# Side-chain choices in a nanobody against a Hymenobacter head-tail connector protein

The target, a head-tail connector protein from Hymenobacter: MPLPITLADAKAQCRIPDRDTAEDALLQSYLVVAGAVFEKLSKRSFDATGDEALTAGELAIAGQWLLLMVAHLYDTRQPVITDVRAVSVEVPKTLDFLMDLIRVPSL

The starting binder, a 117-residue nanobody: QVQLVESGGGLVQPGGSLRLSCAASRSISSANIVGWYRQAPGKERESVASHLRDGSTAYADSVKGRFTISRDNAKNTVYLQMNSLKPEDTAVYYCTTVRRSPRDQSWGQGTQVTVSS

Co-folded model of the target and the binder:
């Protein structure tokens, strides 16, 4: 399953004109990282099917989370990361606001 | 910087209703997050409801079916309609916005909601 946002969405979030392609590879790497971090924190997968799949509403929340995370990586000029399983990226606490709405709290 | 002013809190009996309002000093129509969170004493803040940029809404499981978020972009105002209130809903409620970056988060001073017999 592709991410709920595109490279064009990420560029718009970072205020990069469509015609400016100088950082496309960097932004694409941020999308991959952001997606991997989302799945790690949420314990959900964009590839899941059936009852475990993210709902349309949850995908909308994840999309906003990803846009804000990519903007964060871009603003802090994080280096390109080639092994997403070894990613140790500082995630702003403001993003917990959205993450809390995806995960079902245990009683 | 967006300034946010919450109102509408108070003391209410269980089963009662309150409507919270949040007036914003600038347009909120393009914000990635417009929503409400709450904080009870000694607890971390928890997300309650969000109105997302694409127009969809999201709610914590603990409030689904009882709370409704809405907004009036012409008035730059966000509302939280709270019905069937329970003692566990007692908290300070904060309106929040996040525009384009997590660093662009704003919130107000909050409004106290107390649900008690």
């Amino acid at each position: 399953m592709p991410l709920p946002i595109t490279l064009a969405d990420a560029k718009a979030q970072c205020r990069i004109p469509d015609r400016d392609t100088a950082e496309d590879a960097l932004l694409q790497s941020y999308l991959v990282v952001a997606g991997a971090v989302f799945e790690k924190l949420s314990k959900r997968s964009f590839d899941a099917t059936g009852d475990e799949a993210l709902t349309a509403g949850e995908l909308a929340i994840a999309g906003q989370w990803l846009l804000l995370m990519v903007a964060h990586l871009y603003d802090t000029r994080q280096p390109v990361i080639t092994d997403v399983r070894a990613v140790s990226v500082e995630v702003p606490k403001t993003l917990d606001f959205l993450m809390d709405l995806i995960r079902v709290p245990s009683l | 910087q967006v300034q946010l002013v919450e109102s509408g809190g108070g003391l209410v009996q269980p089963g009662g209703s309150l409507r919270l309002s949040c007036a914003a000093s600038r347009s909120i129509s393009s914000a990635n997050i417009v929503g409400w969170y709450r904080q009870a004493p000694g607890k971390e803040r928890e997300s309650v409801a969000s109105h997302l940029r694409d127009g969809s809404t999201a709610y914590a499981d603990s409030v689904k079916g009882r709370f409704t978020i809405s907004r009036d972009n012409a008035k730059n105002t966000v509302y939280l309609q709270m019905n069937s209130l329970k003692p566990e809903d007692t908290a300070v409620y904060y309106c929040t916005t996040v525009r384009r970056s997590p660093r662009d988060q704003s919130w107000g001073q909050g409004t106290q909601v107390t649900v008690s017999s």

The site was largely helical. Target residues I61, L68, F97, L98 and L101 formed a hydrophobic surface, accompanied by polar Q13, Q64 and T94 and charged R15 and D75. The nanobody met it with all three CDR loops and framework residues Y37 and S47. Numbering runs sequentially along each chain rather than following an antibody scheme.

All structures and outcomes here were computed, so experiments might show something different. Each trial was compared with the parent sequence, meaning the best design up to that point.

## 1. S56L

This CDR2 swap was predicted to destabilize the complex. Binder S56 had only grazed target A60, and with leucine there the nanobody could not be placed reliably. So marginal a contact does not explain the loss.

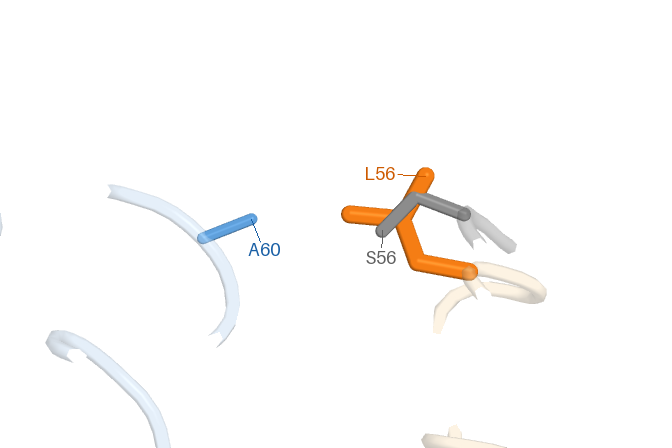
Binder swap S56L near target A60, with the old side chain in gray, the new one in orange and the target in blue. Only one of the repeated predictions is pictured each time, with dashes for its possible hydrogen bonds; only those that persist from model to model count as bonds in the text.

## 2. R100W

Tryptophan at this CDR3 position left predicted binding about the same and was not kept. It removed a positive charge near target R15 while preserving contact with that residue and a backbone hydrogen bond to target Q13. However, binder P102 lost its backbone hydrogen bond to target T94, which may have offset any relief from repulsion.

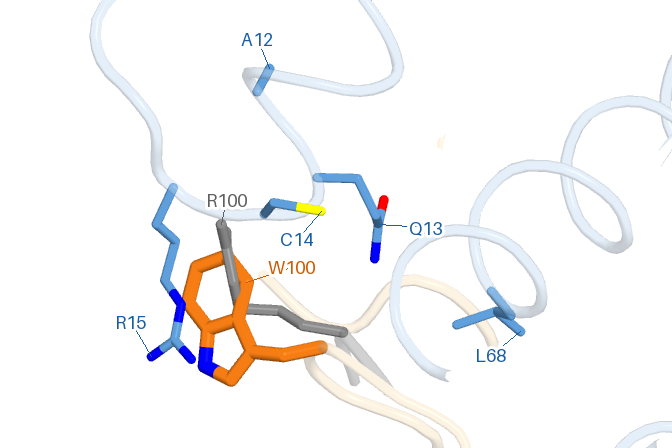
Binder swap R100W beside target Q13, R15 and L68.

## 3. N32V/S56D

With these swaps in CDR1 and CDR2, the nanobody was less likely to bind, by the model. Binder N32 had hydrogen-bonded to target Q13 and Q64 and rested against Q64 and L68, whereas binder S56 was peripheral. Valine cannot form side-chain hydrogen bonds, a plausible cost, but the variant had no dependable binding geometry and neither swap was tested alone.

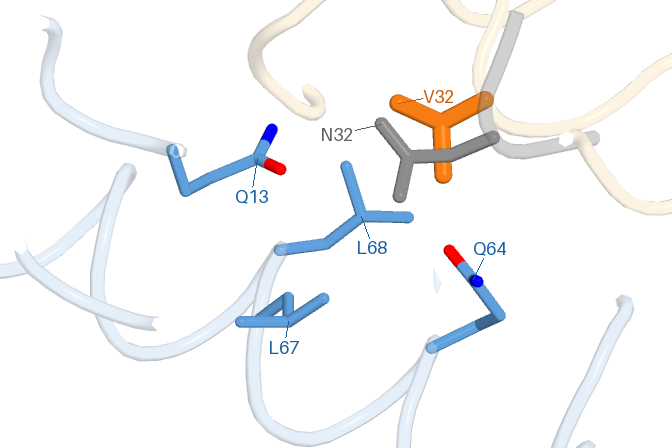
Binder swap N32V among target Q13, Q64, L67 and L68.

## 4. I33E

Glutamate at this CDR1 position brought a predicted loss. Binder I33 had nestled against target L68, F97 and L98. The variant's placement was uncertain, but burying a carboxylate among those nonpolar side chains would probably strip away its water without supplying a partner for the charge.

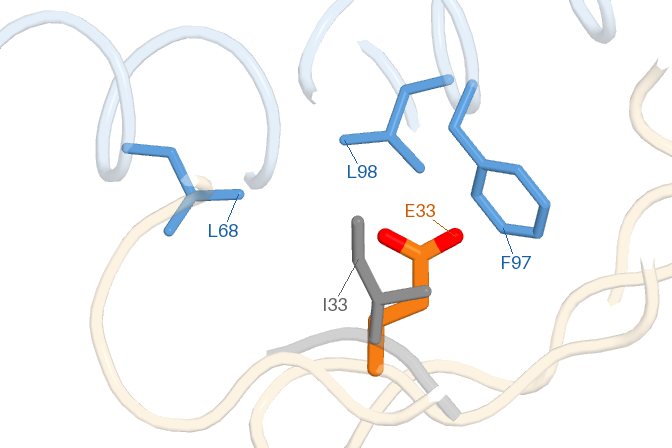
Binder swap I33E, overlaid on the parent's pose, with target L68, F97 and L98.

## 5. S50R/Y59F

This double CDR2 variant was expected to be a weaker binder. Binder S50 had lain against target F97, and binder Y59 had just brushed target L101. No trustworthy arrangement emerged for the variant. A long, charged arginine seems ill suited to that hydrophobic surface, although removing the tyrosine hydroxyl could also have mattered.

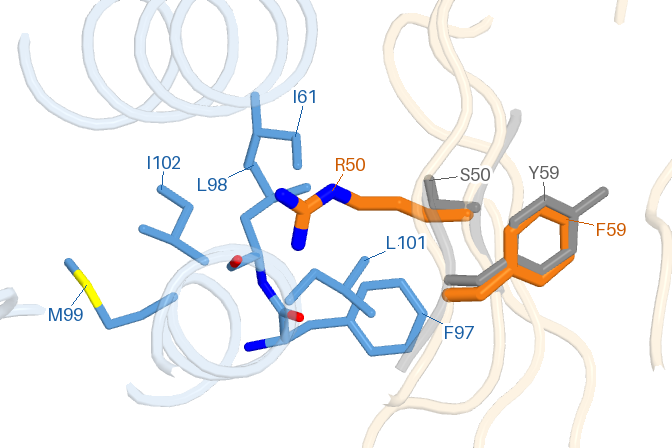
Binder swaps S50R/Y59F, overlaid on the parent's pose, near target I61, F97, L98 and L101.

## 6. L52Y/Y59V

Together, these CDR2 swaps were predicted to destabilize the complex. Binder L52 had fitted against target A60, I61 and Q64, while binder Y59 hardly reached the target. The new contacts could not be established. Tyrosine may have been too bulky at position 52, or valine at 59 may have supported the loop less well.

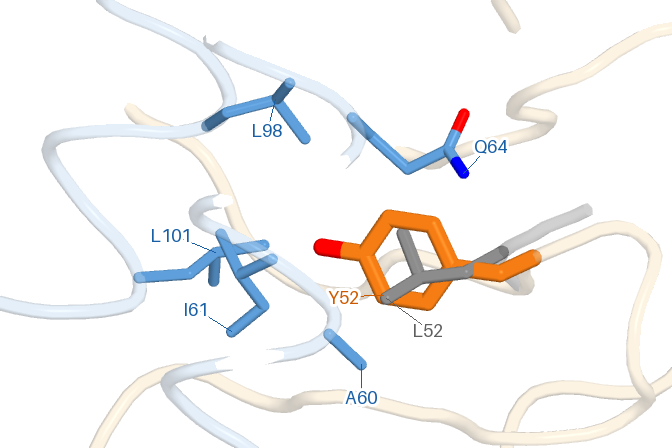
Binder swap L52Y, superimposed on the parent's pose, beside target A60, I61 and Q64.

## 7. I33W

The nanobody was predicted to bind more weakly with tryptophan at this CDR1 position. The model could not settle on a geometry to replace the one in which isoleucine met target L68, F97 and L98. Hydrophobic character was apparently not enough here, perhaps because the large indole ring lacked room.

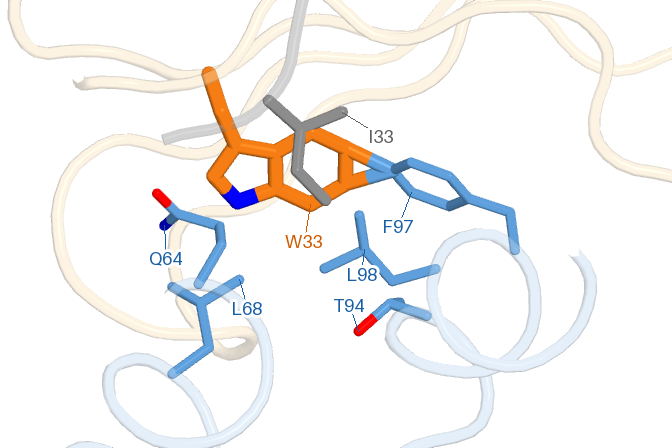
Binder swap I33W among target Q64, L68, F97 and L98.

## 8. S50V

Valine at this CDR2 position was predicted to stabilize the complex. Where serine had touched only target F97, valine reached target L101 as well. Exchanging a small polar side chain for a compact nonpolar one probably covered the hydrophobic surface better without crowding it. S50V was carried forward, replacing the starting design as the parent sequence.

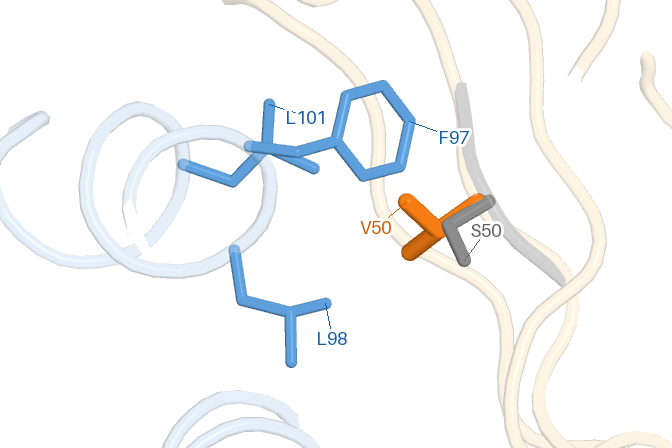
Binder swap S50V facing target F97, L98 and L101.

## 9. L52N/S101I

These swaps in CDR2 and CDR3 produced a large predicted loss. Binder L52 had contacted target A60, I61 and Q64, and binder S101 had hydrogen-bonded to target D75. Asparagine offers less nonpolar surface than leucine, and isoleucine has no hydroxyl for the aspartate. Either mismatch could have contributed, though the variant's contacts remained undetermined.

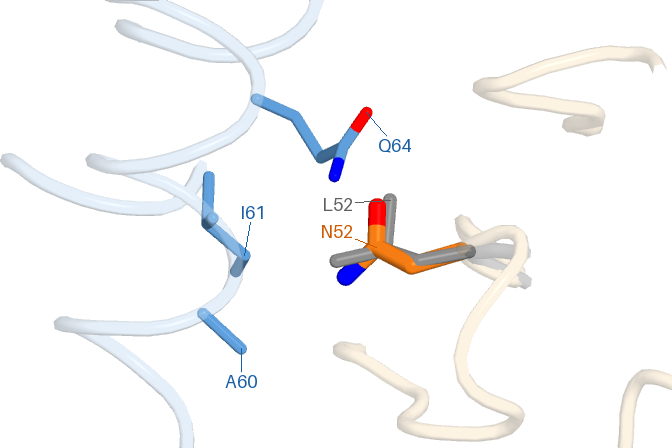
Binder swap L52N, overlaid on the parent's pose, with target A60, I61 and Q64.

## 10. A58M

Methionine at this CDR2 position made no appreciable difference to predicted binding. Alanine had met only target I61, whereas methionine also reached target G57, E58 and L101. Binder I33 gained contact with target Q64, and binder V50 with target I61. The cost of immobilizing a flexible side chain may have cancelled the extra packing. The parent sequence kept A58.

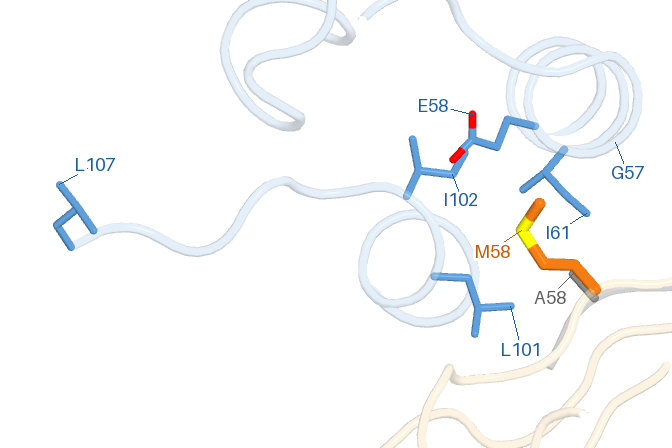
Binder swap A58M near target G57, E58, I61 and L101.

## 11. Q105Y

By the model, this CDR3 variant was about as likely to bind as the parent sequence, and it was not adopted. In the parent, binder Q105 both touched and hydrogen-bonded to target T94. Tyrosine kept the contact without the bond, suggesting that the bond was worth little or that the ring compensated.

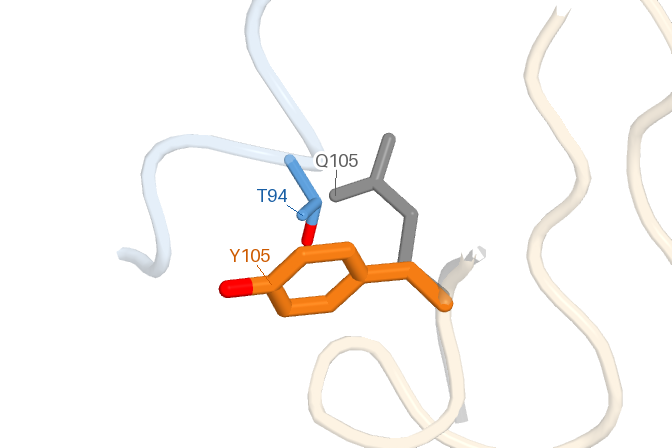
Binder swap Q105Y next to target T94.

## 12. V50Y/V98Q

A much weaker binder was expected from these CDR2 and CDR3 swaps. Binder V50 had sat against target F97 and L101, and binder V98 against target L68 and T94. The variant could not be positioned with confidence. Crowding by tyrosine and a polar amide beside target L68 are both plausible causes, which this trial could not separate.

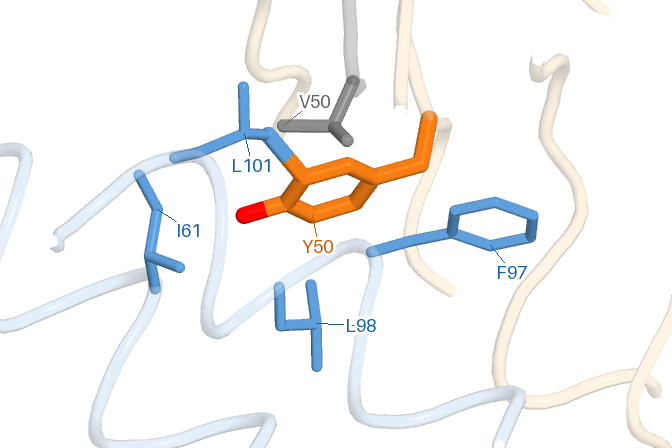
Binder swap V50Y among target I61, F97, L98 and L101.

## 13. G35E

This CDR1 swap was predicted to destabilize the complex severely. Binder G35 had made only glancing contact with target F97, and the variant yielded no reliable structure of the complex. Glycine may matter for the space it leaves, since glutamate would add both bulk and charge near the target's aromatic ring.

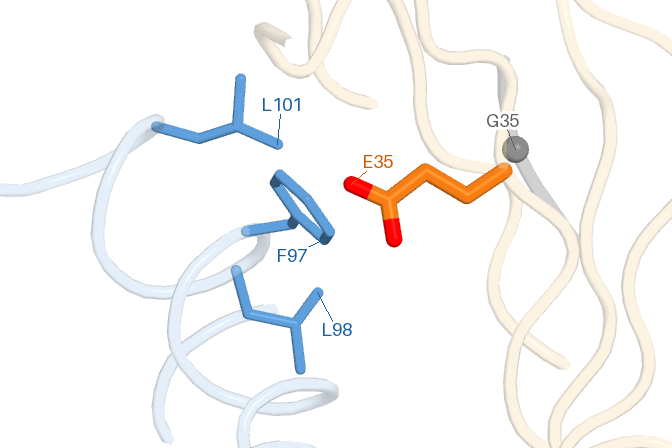
Binder swap G35E near target F97, L98 and L101.

## 14. R100E

Reversing this CDR3 charge gave neither a predicted gain nor a loss. Glutamate turned the like-charge pairing with target R15 into a salt bridge and retained the backbone hydrogen bond to target Q13. Binder I33 also gained contact with target Q64. Water competes for charged groups, which may explain the lack of benefit. The parent sequence kept R100.

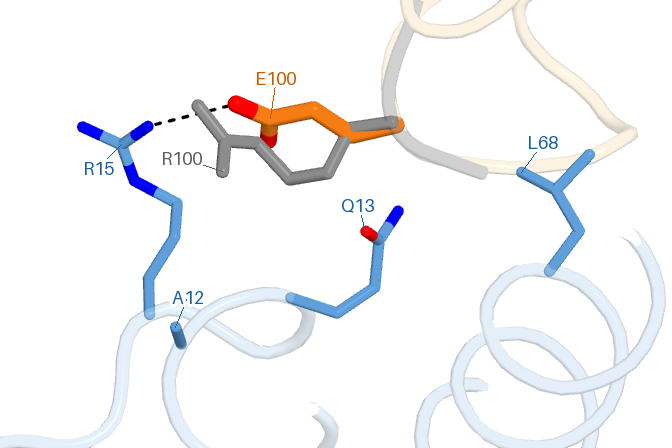
Binder swap R100E beside target Q13, R15 and L68.

## 15. I33P

With proline at this CDR1 position, the nanobody was predicted to bind far more tightly. Proline stayed against target F97 and L98 but gave up target L68. Binder N32 lost its hydrogen bond to target Q13 and gained a backbone hydrogen bond to target Q64. In CDR3, binder R100 formed a salt bridge with target D75, and binder S101 came against target A71.

Unlike glutamate or tryptophan, proline is both compact and nonpolar, and its ring restricts the backbone. It may therefore have favored a loop shape that seated the whole nanobody better. I33P joined S50V in the parent sequence.

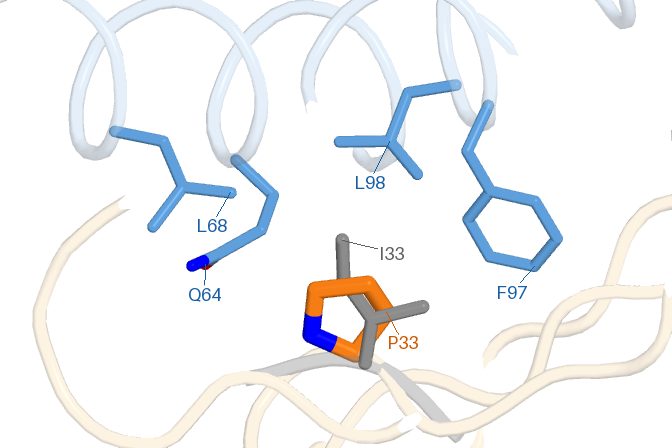
Binder swap I33P among target Q64, L68, F97 and L98.

## 16. V50A/D54Y

This pair of CDR2 swaps gave a predicted gain. Binder V50 had by then been touching target F97, L98 and L101, and alanine retained only F97. Binder D54 had skimmed target A60, while tyrosine made similarly faint contact with target D9.

Next door, binder R53 gained a salt bridge with target D9 and a backbone hydrogen bond to target Q64. That glutamine also gained contact with binder P33, while losing its packing and side-chain hydrogen bond with binder N32. A shift that engaged R53 could explain the gain, but neither swap can take sole credit. Both entered the parent sequence.

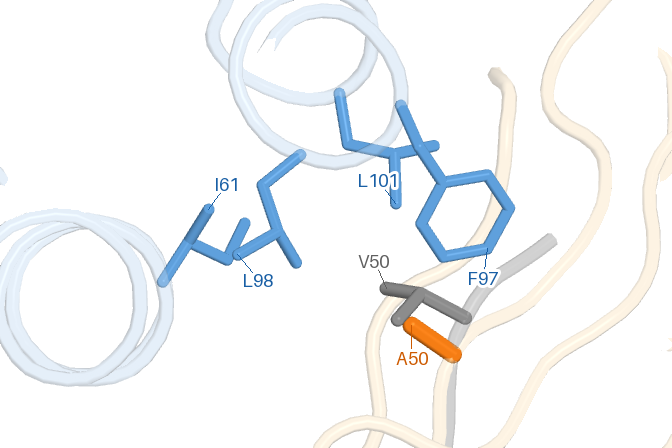
Binder swap V50A facing target I61, F97, L98 and L101.

## 17. A58L

Leucine at this CDR2 position made the nanobody far less likely to bind, by the model. It kept alanine's contact with target I61 and added target E58 and L101. However, binder R53 lost its bonds to target D9 and Q64, and target Q64 left binder P33 to resume its earlier contacts with binder N32.

Branched leucine may have pushed CDR2 out of its favorable position. The more flexible methionine had been tolerated here, although in a different parent sequence.

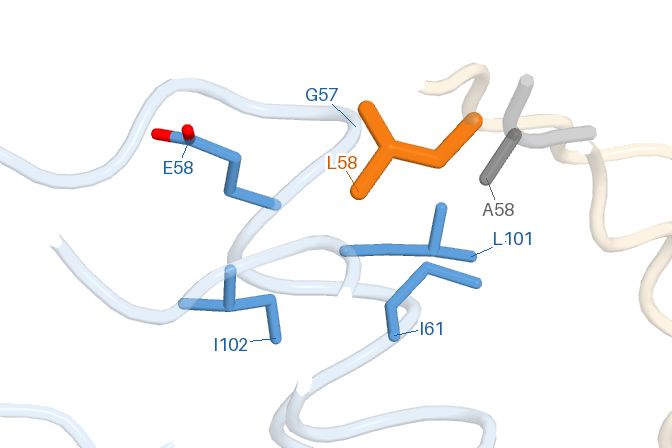
Binder swap A58L near target E58, I61 and L101.

## 18. V98I/S101R

This double CDR3 variant was predicted to bind much more weakly. Binder V98 had leaned on target L68, while binder S101 touched target A71 and hydrogen-bonded to target D75. Arginine could in principle pair with that aspartate, but the model found no convincing fit. Both swaps added bulk, so either may have crowded the target helix.

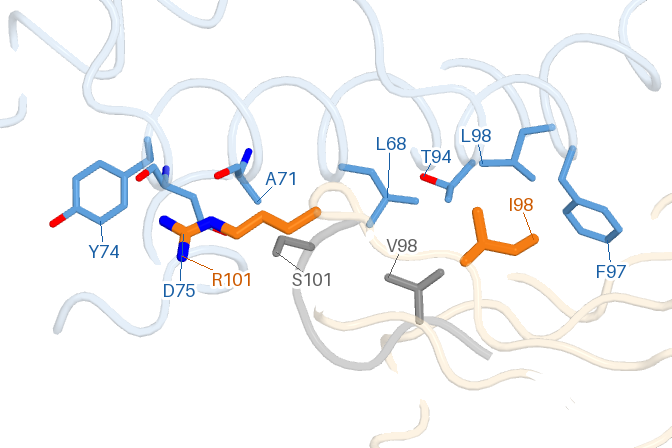
Binder swaps V98I/S101R, overlaid on the parent's pose, near target L68, A71, D75 and T94.

## The final design and what the target favors

The best design came from trial 16 and differed from the start by I33P/S50A/D54Y. It was expected to be a far stronger binder than the starting nanobody, although its interface was modelled with only moderate confidence.

The final sequence: QVQLVESGGGLVQPGGSLRLSCAASRSISSANPVGWYRQAPGKERESVAAHLRYGSTAYADSVKGRFTISRDNAKNTVYLQMNSLKPEDTAVYYCTTVRRSPRDQSWGQGTQVTVSS

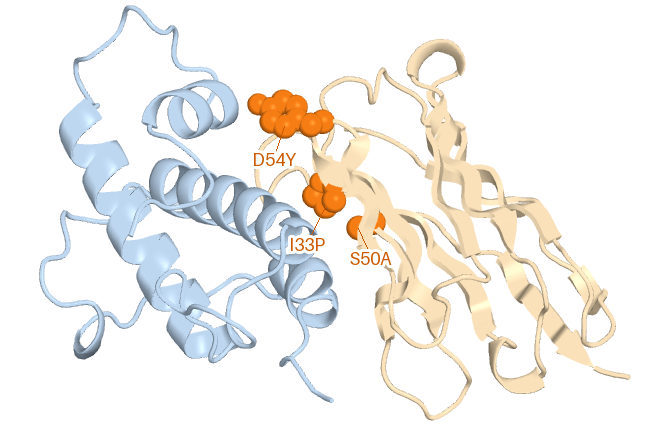
The whole final complex, with the target in pale blue, the binder in pale orange and the side chains that differ from the start as orange spheres.

The predictions favor a close, uncrowded fit over the target's hydrophobic surface. Binder P33, Y37, S47, A50 and T96 surrounded target F97, binder L52 and A58 covered target I61, and binder V98 and P102 covered target L68. The clearest preference was for proline at binder position 33. Small side chains suited positions 35, 50 and 58, with valine favored over serine at 50 and alanine favored further when paired with Y54.

Around that core, the favored design placed binder R53 by target D9, made backbone hydrogen bonds from binder N32 and R53 to target Q64, and offered the hydroxyl of binder S101 to target D75. Binder positions 100 and 105 accepted quite different side chains without predicted benefit.

The predictions argue against glutamate at binder positions 33 and 35, tryptophan at 33, and leucine at 56 or 58. Less directly, the paired swaps caution against large residues at 50 and against replacing N32, L52, V98 or S101. Overall, they favor compact, uncharged side chains near the center of the site, with charged partners kept to its polar edge.